Interviewer: The starting design is a nanobody against a DUF2750 domain-containing protein from Xanthomonadaceae.

Target: MRNDLPPETPAAAQARAEAVAEWLDAAAFESLLDLDARQGRSLEQCLQSGVVFAVWVPESHAFLFPQWQLDSAGRPSIALSAVLALLRGEYGVSGGERTSGWEELEWLIAPHARLHGSSPSQMLILAPTLVLEAARQDFSSWSADARW

Starting nanobody: QVQLVESGGGLVQAGGSLRLSCAASGFTISDYNMAWFRRAPGKEREFVAAIRWSNGRTYYADSVKGRFTISRDHAKNTVSLQMNSLRPEDTAVYYCAAYLYGLFSSSSAKWVDFWGQGTRVTVSA

How does it sit?

Designer: The structures and binding effects described here are all predicted, not measured. Numbering runs sequentially along each chain, without an antibody scheme. CDR1 rests on target L5 and P6. In CDR2, R52 and R57 form salt bridges with target E103 and E90. CDR3 sets Y101 and W111 against target W102 and hydrogen-bonds to target E106.

Interviewer: What happens with S105->G, K110->L and F114->Y?

Designer: The variant is a poorer predicted binder than the start. Originally, F114 packs against target P6 and T9, while S105 and K110 only graze the surface. The variant has no reliable pose, so contacts cannot say which mutation is responsible.

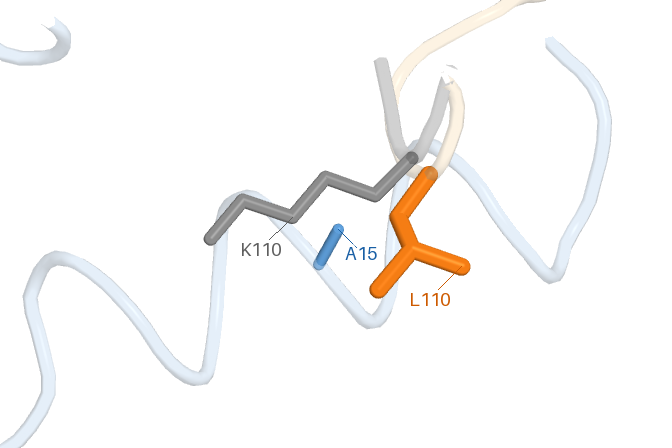
K110->L overlaid on the earlier pose near target A15, with the old side chain gray, the new one orange and the target blue. Dashes in these pictures mark polar contacts in a single prediction; a bond that most other predictions lack is treated as absent in the text.

Interviewer: And Y101->P?

Designer: It is inferior by the score. The tyrosine lies against target P58 and W102, and with proline no dependable pose emerges. Losing the aromatic ring and constraining the backbone could both contribute.

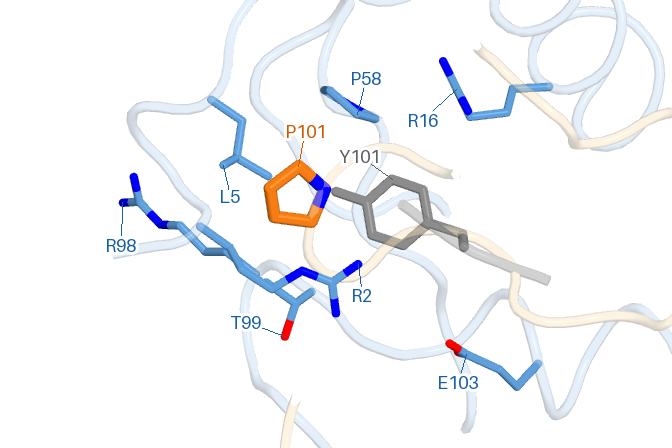
Y101->P overlaid on the earlier pose, with target R16, P58 and E103.

Interviewer: What about W111->E?

Designer: That gives a poorer predicted binder. W111 packs against target A15, R16 and W102 and hydrogen-bonds to E106. The variant's placement is uncertain, but glutamate probably covers that patch badly and may repel target E106.

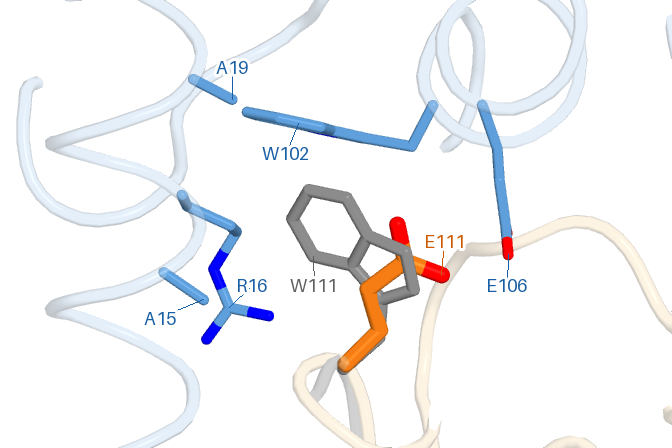
W111->E overlaid on the earlier pose, with target A15, R16, W102 and E106.

Interviewer: How does the step combining D31->T, F104->L and S105->R fare?

Designer: It is far superior by the score and becomes the parent sequence, on which further mutations build. F104 has no steady contact and S105 only brushes target E106, whereas L104 and R105 both hydrogen-bond to it through their backbones, and R105 also packs against it. Backbone NH groups suit a carboxylate, which may explain the gain, though no mutation can be credited alone. Binder residue 31 trades target L5 for R2, and the pose shifts, taking Y32 off target P6 and F114 off target T9.

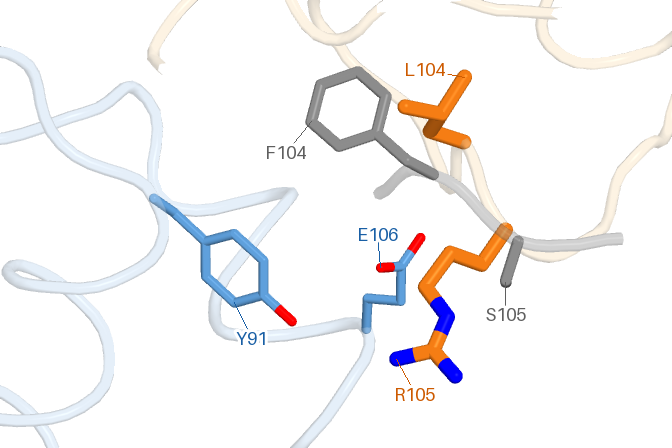
S105->R and F104->L, with target Y91 and E106.

Interviewer: What does R52->D do to that parent sequence?

Designer: It makes a far poorer predicted binder. R52 packs against target Y91 and E103 and forms salt bridges with E103 and E106. Aspartate scarcely reaches Y91, and the pose moves. A short, negative side chain is likely a mismatch beside those glutamates.

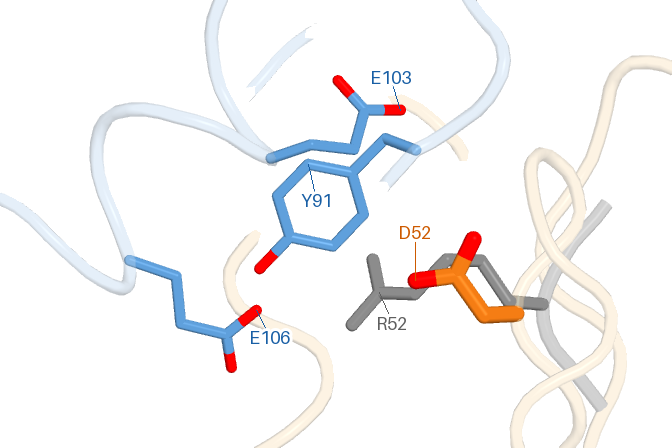
R52->D, with target Y91, E103 and E106.

Interviewer: And next door, W53->S?

Designer: By the score, it is far inferior. The tryptophan leans on target R2 and hydrogen-bonds to E103, while serine, presumably too short, holds no steady contact. In the shifted pose binder Y101 picks up target M1, which does not compensate.

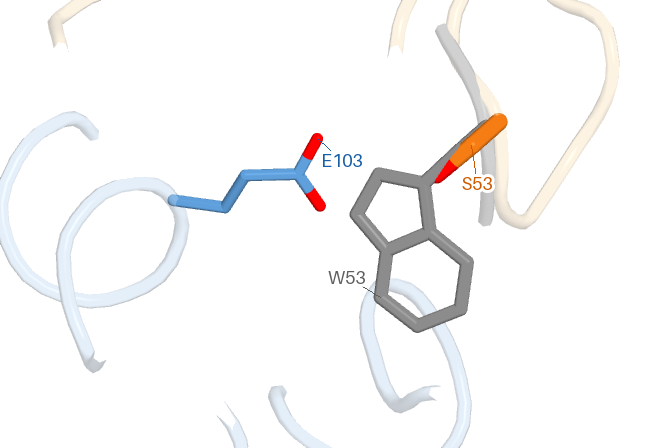
W53->S near target E103, with the old binder laid onto the new pose.

Interviewer: How about V112->H?

Designer: A much poorer predicted binder results. Valine only grazes target A12, and histidine makes no lasting contact. The nanobody repositions, and its L100 gains a backbone hydrogen bond to target S100. These contacts do not explain so large a drop.

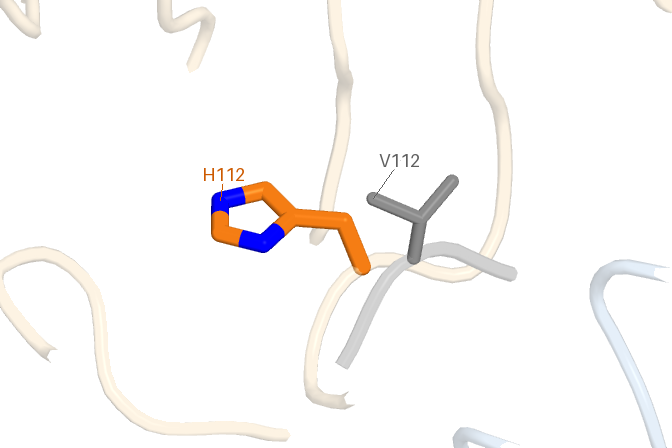
V112->H, with no target residue close enough to draw.

Interviewer: What comes of T31->D, W53->L and K110->L?

Designer: Together they are far inferior by the score. In the parent sequence, T31 and W53 meet target R2, W53 bonds to target E103, and K110 lies against target A15. Leucine cannot supply that side-chain hydrogen bond, but with combined mutations and no trustworthy pose, the cause stays open.

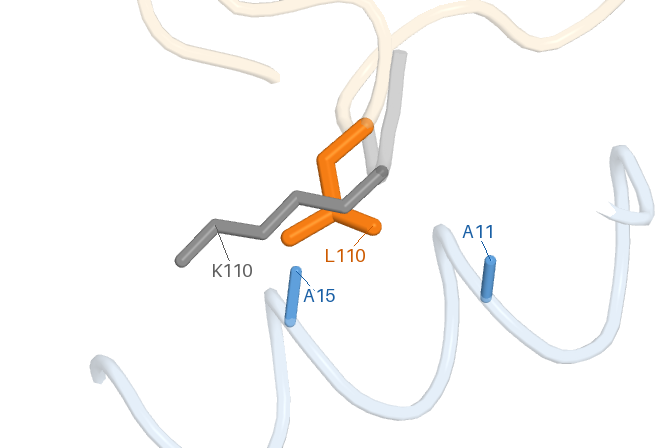
K110->L, with target A11 and A15.

Interviewer: And W53->L with Y101->F and R105->S?

Designer: This is a far poorer predicted binder. Binder positions 53 and 105 lose their steady contacts as the pose shifts. Y101 spans target R16, W56, P58, S100 and W102, with a backbone hydrogen bond to R16, whereas phenylalanine sits against W102 and E106. Any of these changes could matter.

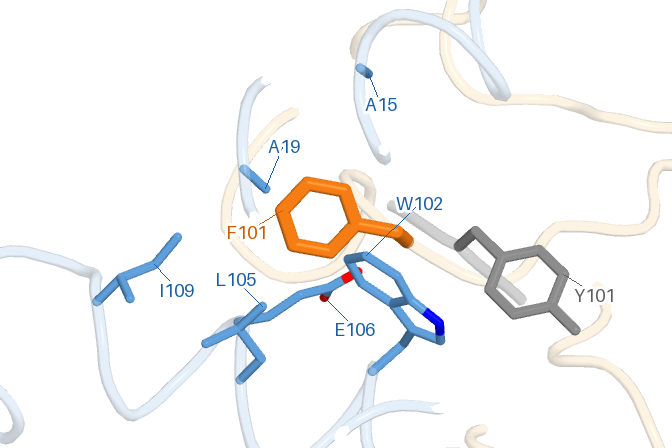
Y101->F with target W102, E106 and I109, the old binder laid onto the new pose.

Interviewer: What about G102->V?

Designer: Valine is far inferior by the score. The binder's glycine just brushes target W102, and the variant cannot be placed reliably. The loop may need glycine's small size or its unusual backbone angles.

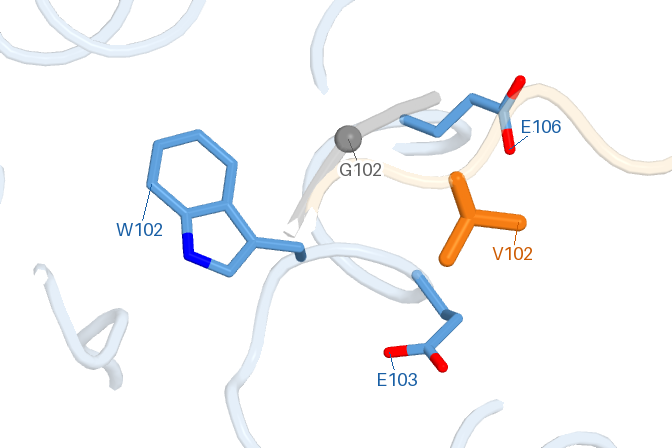
G102->V, with target W102, E103 and E106.

Interviewer: How do R57->G, L103->K and R105->A compare?

Designer: They yield a much poorer predicted binder. The step removes the side chain pairing with target E90 and replaces both L103 and R105, which pack against target E106. No convincing pose remains, and the effects cannot be separated.

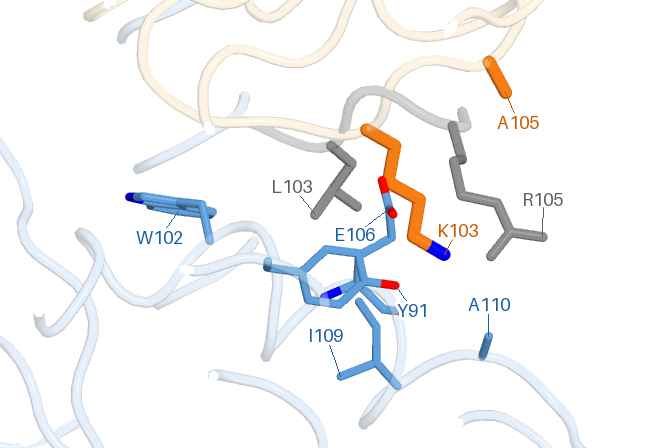
L103->K and R105->A overlaid on the earlier pose, with target Y91, E106 and I109.

Interviewer: And W53->D?

Designer: It is far inferior to the parent sequence by the score. Its contacts with target R2 and E103 vanish, and the pose changes. Charge repulsion is possible, but neutral serine also fares badly, so losing the large, hydrogen-bonding ring is the likelier common cause.

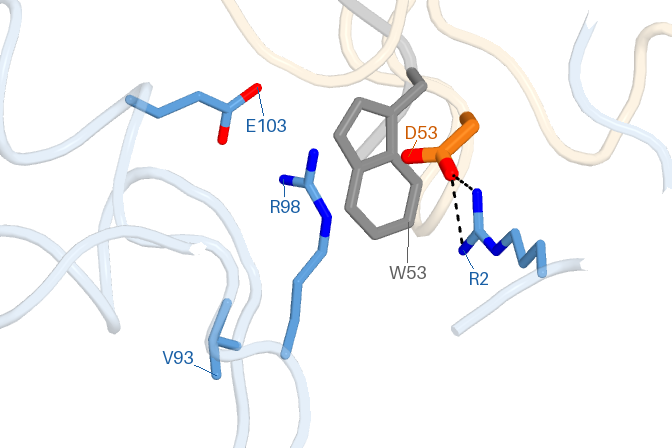
W53->D, with target R2, V93, R98 and E103.

Interviewer: What happens with W53->T, S54->W and G102->F?

Designer: The outcome is a far poorer predicted binder. It gives up the W53 ring, replaces a serine that hydrogen-bonds to the backbone of target Y91, and adds bulk beside target W102. Crowding is plausible, but there is no reliable pose to show it.

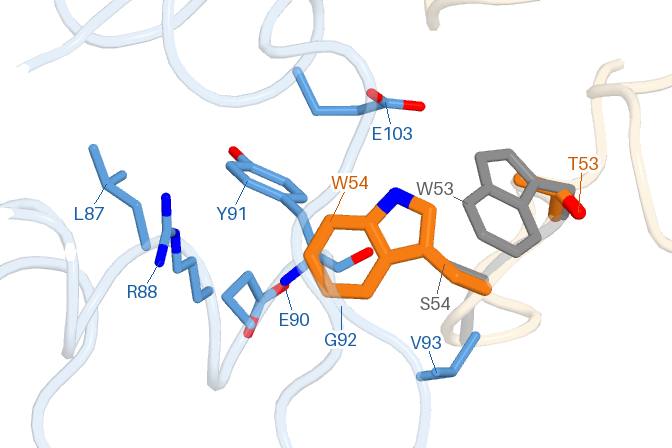
S54->W and W53->T overlaid on the earlier pose, with target E90, Y91 and E103.

Interviewer: And F114->Y alone?

Designer: It is about level by the score, so the parent sequence stays. Either ring rests on target P6, and the hydroxyl seems to add little. That hints that the first step suffers from its other mutations, although the background differs.

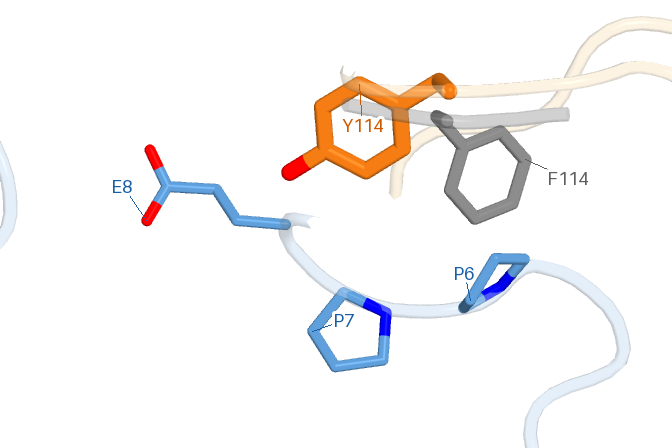
F114->Y, with target P6, P7 and E8.

Interviewer: What does R105->N do?

Designer: It gives a better predicted binder and is carried forward. Like arginine, asparagine packs against target E106 and bonds to it through the backbone, so positive charge appears unnecessary here. The pose adjusts and binder W53 gains packing against target E103, which may account for the improvement.

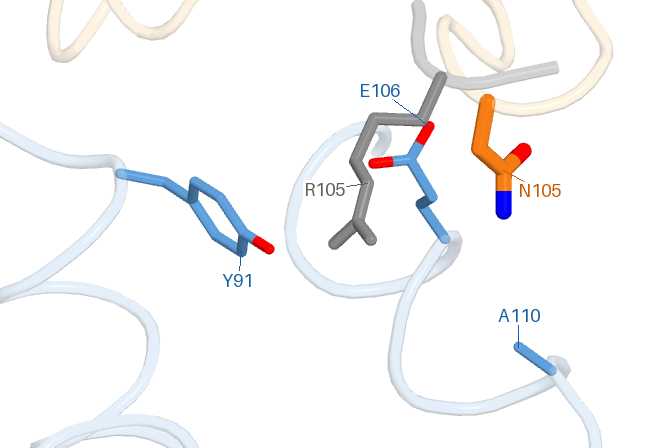
R105->N, with target Y91, E106 and A110.

Interviewer: And W53->Y, S54->M and N55->V on the new parent sequence?

Designer: That step is far inferior by the score. Tyrosine still packs against target E103 but loses the hydrogen bond. S54 bonds to target Y91 and E103, and N55 to target E90, whereas methionine and valine only skim that loop around Y91. Binder R52 also loses its packing on target Y91. The missing polar network probably matters, though no single mutation is isolated.

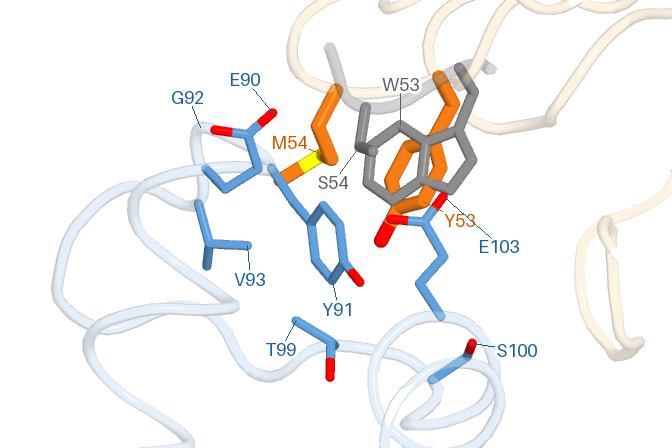
S54->M and W53->Y, with target E90, Y91, G92 and E103.

Interviewer: Which design ranks highest overall?

Designer: The one carrying D31->T, F104->L and S105->N. It is a far better predicted binder than the start, with moderate confidence in its modelled interface.

Its sequence: QVQLVESGGGLVQAGGSLRLSCAASGFTISTYNMAWFRRAPGKEREFVAAIRWSNGRTYYADSVKGRFTISRDHAKNTVSLQMNSLRPEDTAVYYCAAYLYGLLNSSSAKWVDFWGQGTRVTVSA

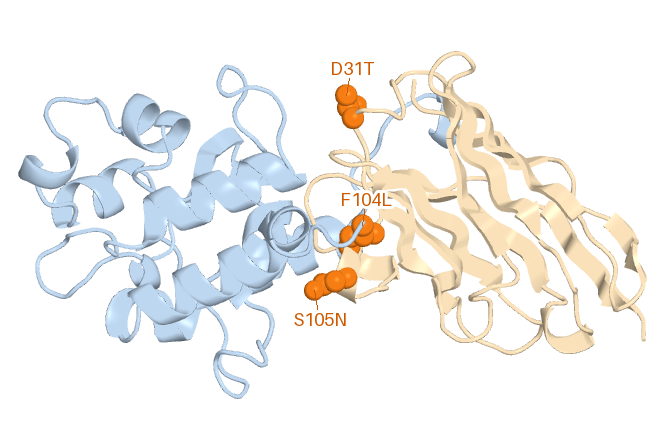
The final complex, with the target pale blue, the binder pale orange and side chains that differ from the start as orange spheres.

Interviewer: So what does this target want from a binder?

Designer: The predictions favor a CDR2 that complements target E90, E103 and E106: arginines at 52 and 57 for salt bridges, tryptophan at 53, and small hydrogen-bonding residues at 54 and 55. The evidence is most direct for 52 and 53.

In CDR3, they favor aromatic Y101 and W111 against target R16 and W102, glycine at 102, and L104 and N105 presenting their backbones to target E106. Valine is preferred to histidine at binder 112, D113 pairs with target R16, and binder 114 accepts phenylalanine or tyrosine. They argue against acidic residues at binder 52, 53 or 111, proline at 101, bulk at 102, and trading CDR2's hydrogen bonds for hydrophobic side chains.